Designing a minibinder against a universal stress protein from Haloferacales

The target, a universal stress protein from Haloferacales, had this sequence: MSYSILIPVDWSPKSRAAIDHVGAHFPDAAITLLYVINPQIEYSRSLSYPGYTTDAEFKSEADKAERVLEMAFERATDAGFTAIAETVKGLPSKEIVQFAENNDIDHIVMGSHGREGLSRFLLGSTAEEVLRRSPAPVTVVR

The starting binder, 83 residues long, had this sequence: MLRVDARDRNGQRYRVEADIIERGDLLYVVVILRPVDDDGEPDEDNETLIFFPYTPDDFERSADEVIAEKLREALSNRGLEPV

In silico complex, binder last:
């Protein structure tokens, strides 16, 4: 029975801190890297042109997911572990929690996008919502 | 609040603190790990926060017992030993 860890990743440097933490402290865990494609991103504002399509947004989101996961795999290799990569579509916080529940994830490890502000507990909206809904422990790496 | 010092197998020291916090309508035990520098000062800029959601069973034990359990779990999962 291996301890299973979910690492949600994005295009920010904070994903690297989470990966490094897992490599340093959980060498035998079963690790999943998860990228959530968020369709709510408003790339289609340029659709004011008649007849213009939004294919660029779809292709850009898929290309972005591939590049993020490539970077995450490189970092995981540098940190000394391998992982499974997964992509889902939807609202990030909801998809992260749902994935964790559906796959019996034991622990979620996330990066924090900032310590600017008034409190060490300022986590960012995605991490905050994951924390509120997750039945499993959540580690936030700064 | 519970506070201990811990060490990994490479000798890196950590200041570890744990307490119960309320966040919105939910309770958590939070364990905070801060690496300690050569001067013995905890690094406030490189902390790790581990949130354990409070469960119904946790309400049947003393707060101190729950905090100590989660602190030990956070250390054990990470190969950290109290000093």
């Amino acid at each position: 029975m291996s301890y299973s860890i979910l690492i949600p990743v994005d295009w920010s440097p904070k994903s690297r801190a989470a990966i490094d933490h897992v490599g340093a402290h959980f060498p035998d865990a079963a690790i999943t890297l998860l990228y959530v494609i968020n369709p709510q991103i408003e790339y289609s504002r340029s659709l004011s042109y008649p007849g213009y399509t939004t294919d660029a947004e779809f292709k850009s989101e898929a290309d972005k997911a591939e590049r993020v996961l490539e970077m995450a795999f490189e970092r995981a290799t540098d940190a000394g572990f391998t992982a499974i990569a997964e992509t889902v579509k939807g609202l990030p916080s909801k998809e992260i929690v749902q994935f964790a529940e559906n796959n019996d994830i034991d622990h979620i490890v996330m990066g924090s996008h900032g310590r600017e502000g008034l409190s060490r507990f300022l986590l960012g909206s995605t991490a905050e919502e994951v924390l509120r809904r997750s039945p499993a422990p959540v580690t936030v790496v700064r | 609040m519970l506070r201990v010092d811990a060490r990994d197998r490479n000798g890196q020291r950590y200041r570890v603190e744990a307490d119960i916090i309320e966040r919105g309508d939910l309770l958590y035990v939070v364990v905070i790990l801060r690496p300690v520098d050569d001067d013995g000062e905890p690094d406030e800029d490189n902390e790790t926060l581990i949130f354990f959601p409070y469960t119904p069973d946790d309400f049947e034990r003393s707060a101190d017992e729950v905090i100590a359990e989660k602190l030990r779990e956070a250390l054990s999962n990470r190969g950290l030993e109290p000093v």

At the site, the binder's fourth strand paired with the target's strand around V138 and V140, joining the two backbones by hydrogen bonds. On one side lay the target's nonpolar F121, L123 and L131, with charged E128 and R132 nearby. On the other, the binder's second helix met the target's Y3, H21, H25 and F26. Every structure and binding effect described here is a computational prediction, not a measurement. Mutation positions always refer to the binder, and the starting design was the first running best.

The first design changed R to D at position 23 and P to F at position 53, and predicted binding went down sharply. The binder's R23 had formed a salt bridge with the target's E128 and a hydrogen bond to the F121 backbone, while P53 lay against the target's P135 and A136. No reliable complex emerged, so the charge reversal could not be separated from the bulky replacement for proline.

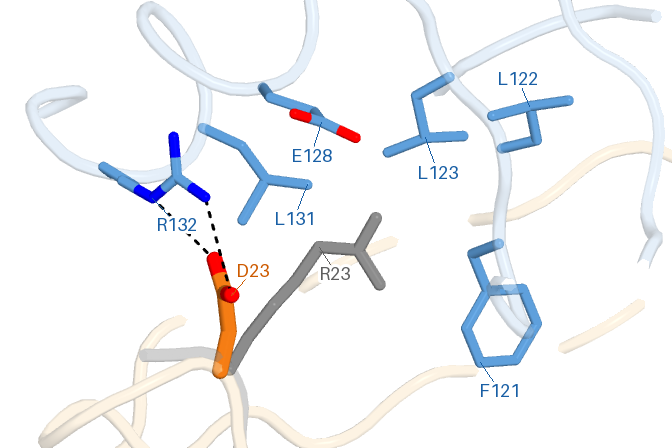
R to D at position 23, with the old side chain in gray, the new one in orange and target residues, including F121, E128 and R132, in blue. Each close-up shows one of several predicted models, with close polar atoms joined by dashes; the text counts only contacts that most of the models share.

With R to K at position 34 and F to V at position 51, the binder was expected to bind far less avidly. Lysine preserved a positive charge that had sat near the target's R120. Valine removed a ring that had touched the target's F121, L123, L131 and V140. An underfilled nonpolar patch was a plausible cause, though the model gave no dependable arrangement to inspect.

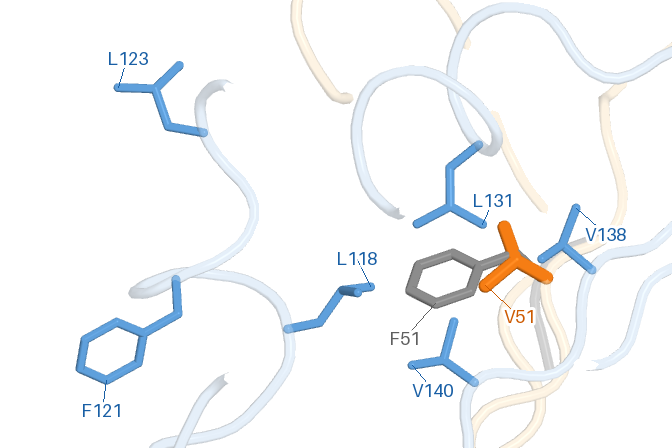
F to V at position 51, with the target's F121, L123, L131 and V140.

For I to L at position 21, L to F at position 26 and F to Y at position 51, the predicted direction of binding was downward. The binder's L21 made fuller contact with the target's F121, and F26 rested on the target's R132 as leucine had. Y51 kept its backbone pairing but lost the target's F121 and L123, suggesting that a hydroxyl suited this oily patch poorly.

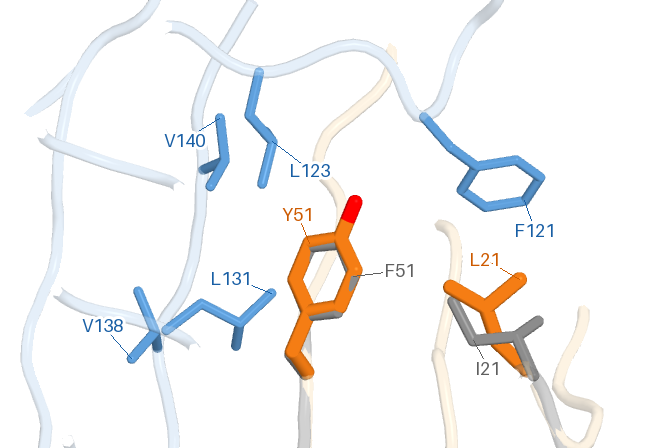
F to Y at position 51 and I to L at position 21, with the target's F121, L123 and L131.

Between the running best and a design with Y to Q at position 14, E to Y at position 17 and T to L at position 48, the running best was predicted to bind far better. The binder's Y14 had only grazed the target's H25, E17 had no lasting contact, and T48 had rested on the target's H21. The variant could not be placed with confidence, and the old contacts offered no clear explanation.

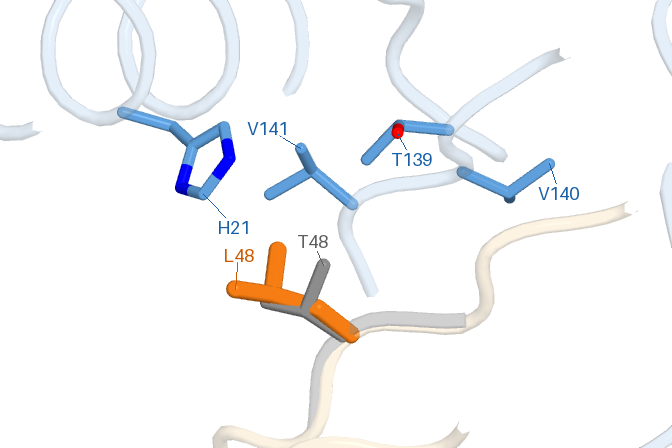
T to L at position 48, with the target's H21 and V141.

G to Y at position 24 with I to L at position 50 was computed to be unfavorable. The new tyrosine hydrogen-bonded to the target's E128 and lay against L131 and R132, while the leucine touched the target's P137 as well as T139. However, the binder's L26, E47 and L49 lost contact with the target's R132, R120 and F121, respectively. The additions apparently came at the expense of the existing fit.

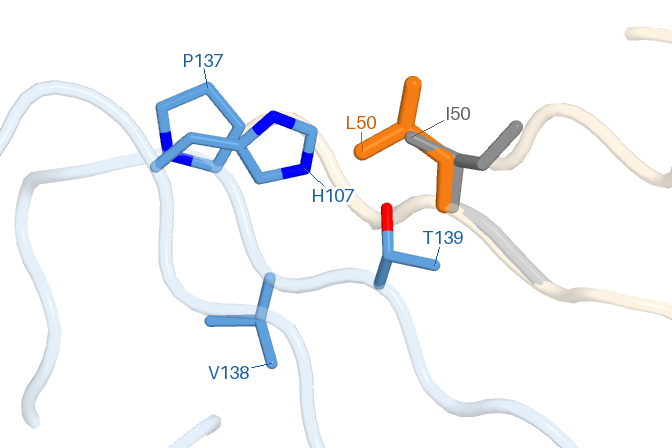
I to L at position 50, with the target's P137 and T139.

The predicted outcome of D to Y at position 25 and I to M at position 50 was a large loss of binding. The binder's D25 was a loop residue without a steady partner, and I50 had leaned on the target's T139. No trustworthy complex resulted, leaving open whether the altered loop or the longer, more flexible methionine was responsible.

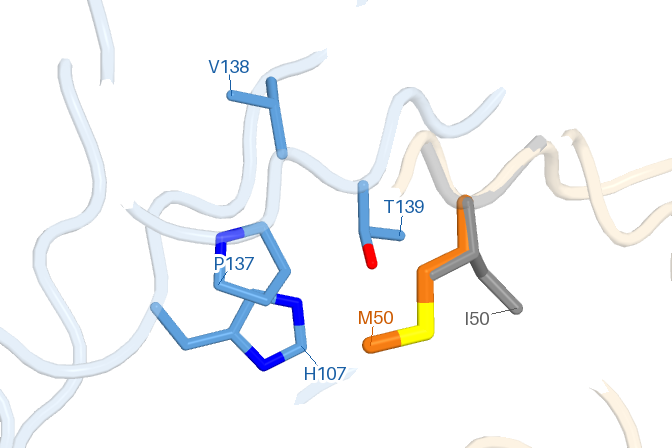
I to M at position 50, with the target's H107, P137 and T139.

After Y to L at position 14, I to Y at position 32 and F to M at position 51, predicted binding fell steeply. The binder's Y14 and I32 had only brushed the target, whereas F51 had been well surrounded. Methionine is nonpolar but lacks a broad, rigid face, which may have mattered. Without a credible model of the complex, the other mutations could not be excluded.

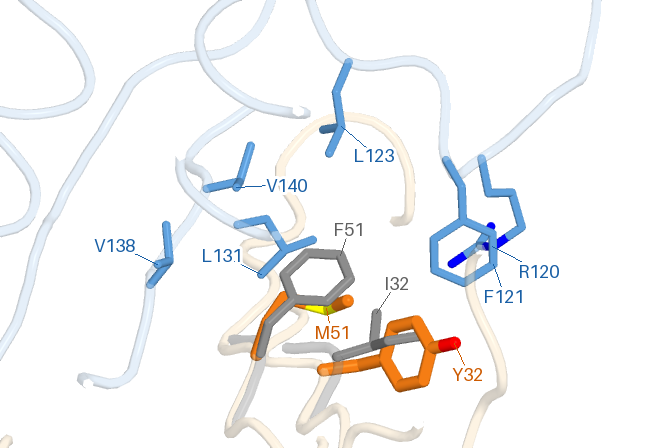
F to M at position 51 and I to Y at position 32, with the target's R120, F121, L123 and L131.

With G to Q at position 79 and L to I at position 80, the binder was expected to bind more avidly. Glutamine supplied a side chain that reached the target's P27, and isoleucine settled against the target's H25, which leucine had hardly reached. Extending this edge of the interface seemed to outweigh a lost contact between the binder's E47 and the target's R120. Both mutations entered the running best.

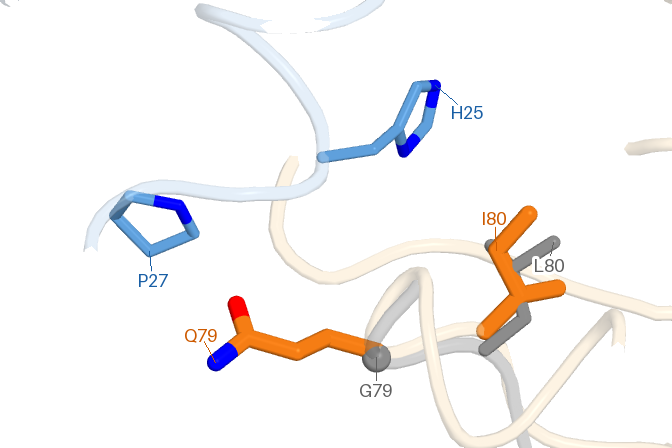
G to Q at position 79 and L to I at position 80, with the target's H25 and P27.

For R to L at position 23 and L to I at position 49, the computed direction was upward. The binder's L23 gave up arginine's salt bridge and hydrogen bond, while I49 kept leucine's contact with the target's F121 and its pairing with V140. Elsewhere, the binder's E47 gained a salt bridge to the target's R142, and R34 no longer sat close to the target's R120. Better charge matching may explain the gain. Both mutations were carried forward.

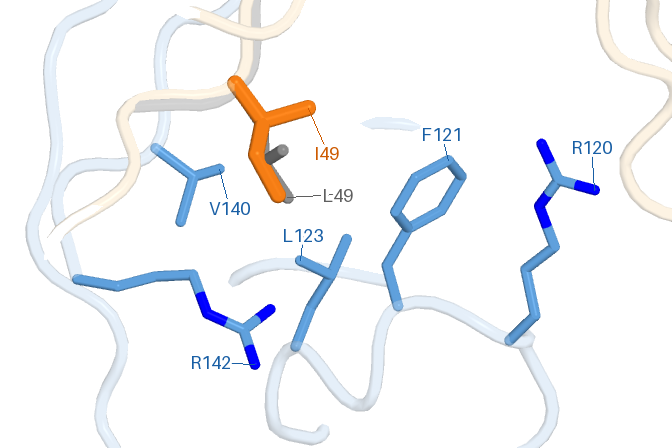
L to I at position 49, with the target's F121, V140 and R142.

Of the running best and a design with F to H at position 51 and F to Y at position 52, the predicted stronger binder was by far the running best. The binder's Y52 still lay on the target's P137. H51 added a hydrogen bond to the target's V138 backbone but lost F121 and L123, and the binder's V30 and I49 also lost F121. A smaller, polar ring probably supported this nonpolar cluster poorly.

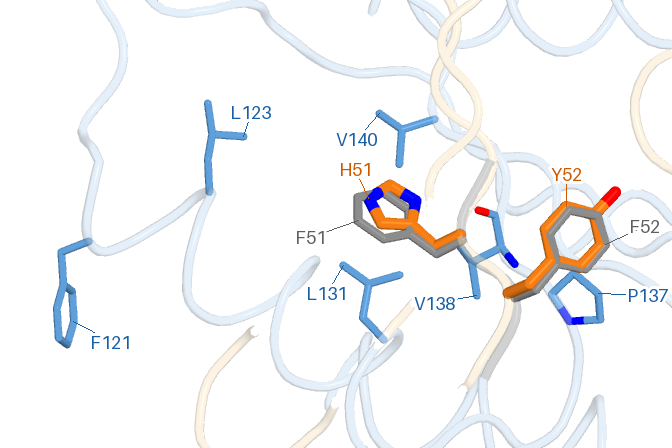
F to H at position 51 and F to Y at position 52, with the target's F121, L123, P137 and V138.

Y to F at position 28 with I to G at position 49 was strongly unfavorable in the prediction. Phenylalanine still touched the target's L131 but could not hydrogen-bond to its backbone. Glycine kept the strand pairing but had no side chain to offer the target's F121, and the binder's F51 lost the target's L123. Glycine also tends to destabilize strands, so both packing and stiffness may have suffered.

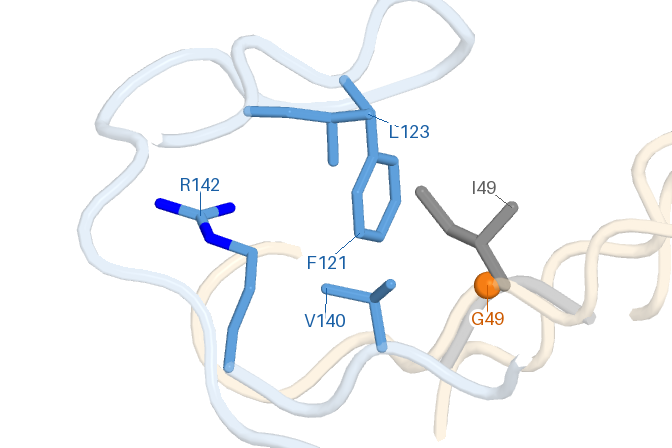
I to G at position 49, with the target's F121, L123 and V140.

The computed outcome of N to I at position 77, R to H at position 78 and Q to L at position 79 was a large loss of binding. The binder's I77 and L79 retained their contacts with the target's F26 and P27. H78 still hydrogen-bonded to the target's H21 but lost arginine's bond to T139. Its shorter reach was a possible cause, although the contacts changed little for so large a drop.

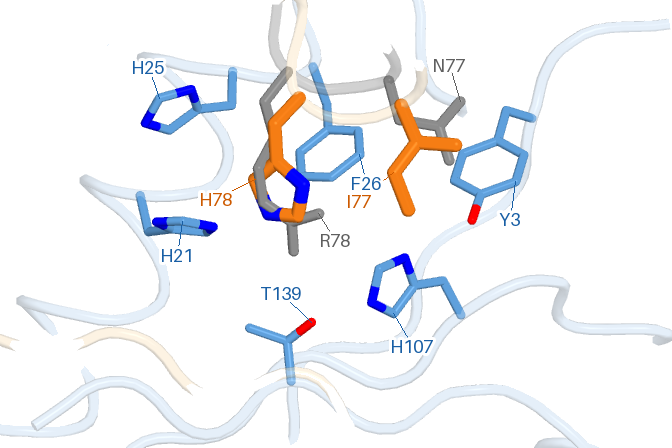
R to H at position 78 and N to I at position 77, with the target's H21, H25, F26 and T139.

On changing Y to H at position 28 and I to T at position 50, predicted binding went up. Histidine preserved the hydrogen bond to the target's L131 backbone, with less packing. Threonine replaced a nonpolar contact with a hydrogen bond to the target's T139, while keeping the branched shape that suits strands. The binder's L23, N77 and R78 also gained contacts with the target's L131, Y3 and H21, respectively. Both mutations joined the running best.

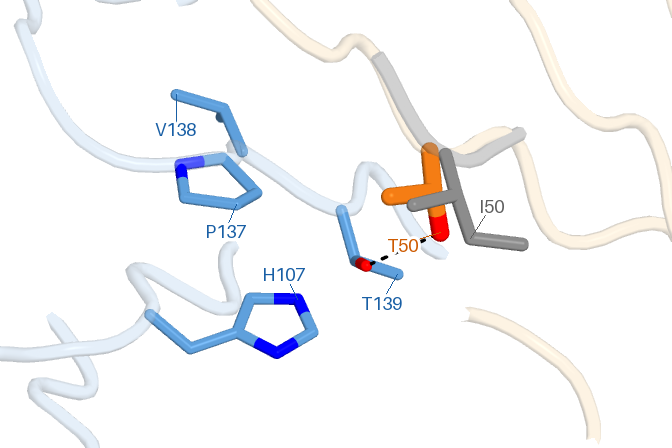
I to T at position 50, with the target's H107, P137 and T139.

With I to T at position 21 and R to T at position 78, the binder was expected to bind less avidly. The binder's T21 still touched the target's F121. T78 kept its contacts with the target's H25 and F26 but lost the hydrogen bonds to H21 and T139. Threonine was presumably too short to link the target's helix and strand as arginine had.

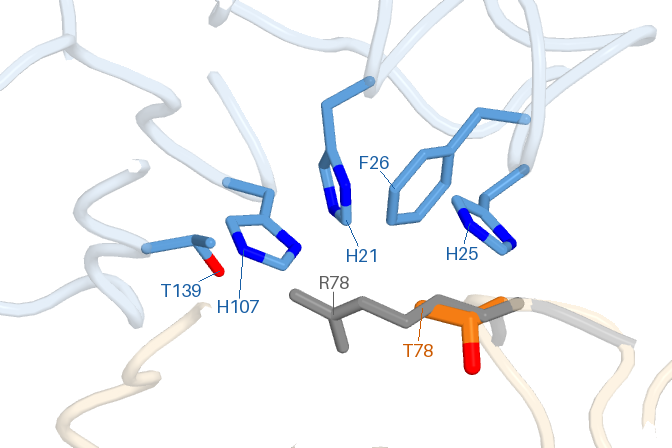
R to T at position 78, with the target's H21, H25, F26 and T139.

For E to Q at position 44 and I to E at position 80, the predicted direction was steeply downward. Position 44 had no steady partner before or after. Glutamate at position 80 lost the target's H25, and the binder's nearby N77 lost its bond to the target's Y3. A charged group that prefers water may have loosened this edge.

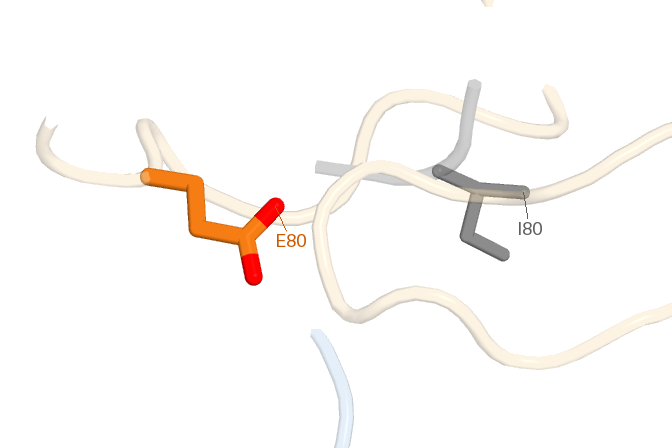
I to E at position 80, with the old binder overlaid on the new pose and no target residue near enough to draw.

Between the running best and a design with T to P at position 48 and T to N at position 50, the prediction heavily favored the running best. The binder's N50 still hydrogen-bonded to the target's T139, but P48 lost the target's V141. The whole binder shifted, giving up contacts with the target's F121, R132 and R142. Proline lacks a backbone NH and fits strands badly, so it may have distorted the paired strand.

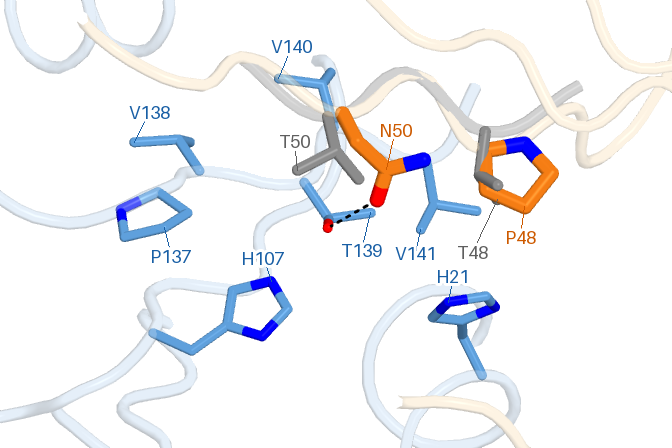
T to N at position 50 and T to P at position 48, with the target's H21, T139 and V141.

L to D at position 23 with F to L at position 51 was predicted to be unfavorable. Aspartate exchanged contact with the target's L131 for a salt bridge to R132, showing that an acid here could be accommodated. Leucine at position 51 kept the target's L131 but lost F121 and L123. The new charge pair apparently did not repay the lost nonpolar packing.

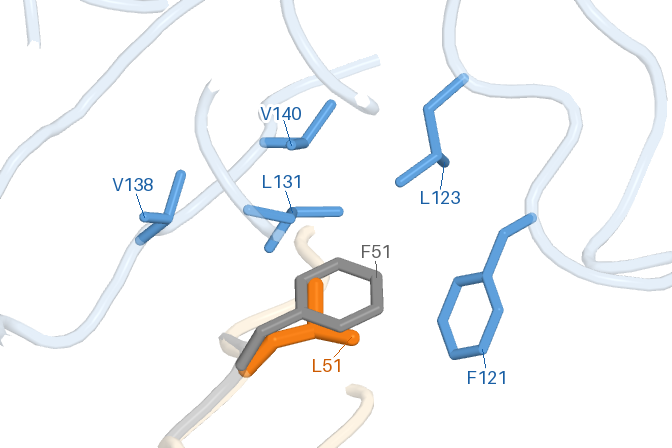
F to L at position 51, with the target's F121, L123 and L131.

The modelled outcome of L to K at position 27, T to V at position 48 and R to L at position 72 was a gain in binding. Only position 48 steadily touched the target, where valine met H21 and V141 as threonine had. Replacing a hydroxyl with a methyl may have suited that surface, and the binder's L23 gained a backbone hydrogen bond to the target's R132. The other mutations could have acted through the fold. All three were kept.

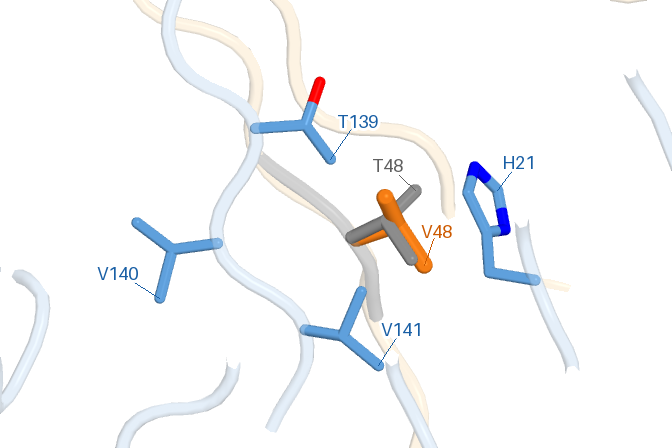
T to V at position 48, with the target's H21 and V141.

After H to M at position 28 and I to Y at position 49, predicted binding stayed about the same. Methionine lost the hydrogen bond to the target's L131 backbone, while tyrosine kept the target's F121 and V140 and added packing and a hydrogen bond with R142. Gain and loss may have cancelled, and the running best was unchanged.

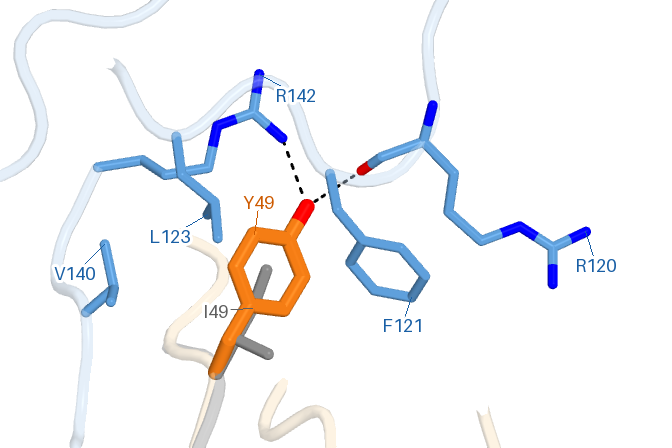
I to Y at position 49, with the target's F121, V140 and R142.

The best design overall carried L23, K27, H28, V48, I49, T50, L72, Q79 and I80 in place of the starting residues. Its interface was modelled with confidence, and it was predicted to bind far better than the start.

Its sequence was: MLRVDARDRNGQRYRVEADIIELGDLKHVVVILRPVDDDGEPDEDNEVITFFPYTPDDFERSADEVIAEKLLEALSNRQIEPV

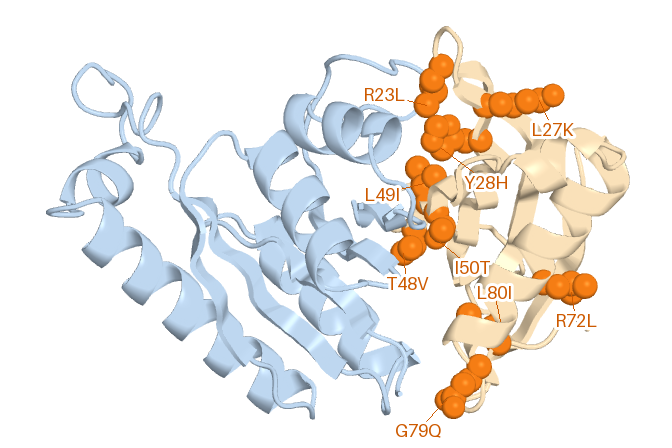
The final complex, with the target in pale blue, the binder in pale orange and the side chains that differ from the start as orange spheres.

For this target, the predictions favored a binder strand paired with the target's V138 and V140 and flanked by nonpolar packing. Phenylalanine at binder position 51 covered the target's F121, L123 and L131, and every design that replaced it fared worse, though always alongside other mutations. Position 49 suited a substantial side chain against the target's F121, position 48 a compact valine, and position 50 a threonine bonded to the target's T139.

Around that core, the models favored the binder's leucine at 23 near the target's L131, a hydrogen-bond donor at 28 and glutamate at 47 opposite the target's R142. On the other flank, they favored a long arginine at binder position 78 bridging the target's H21 and T139, with glutamine at 79 and isoleucine at 80 against the target's P27 and H25. They argued against glycine or proline at binder positions 49 and 48, respectively, an acid at 80, and new polar contacts gained at the cost of packing around the target's F121.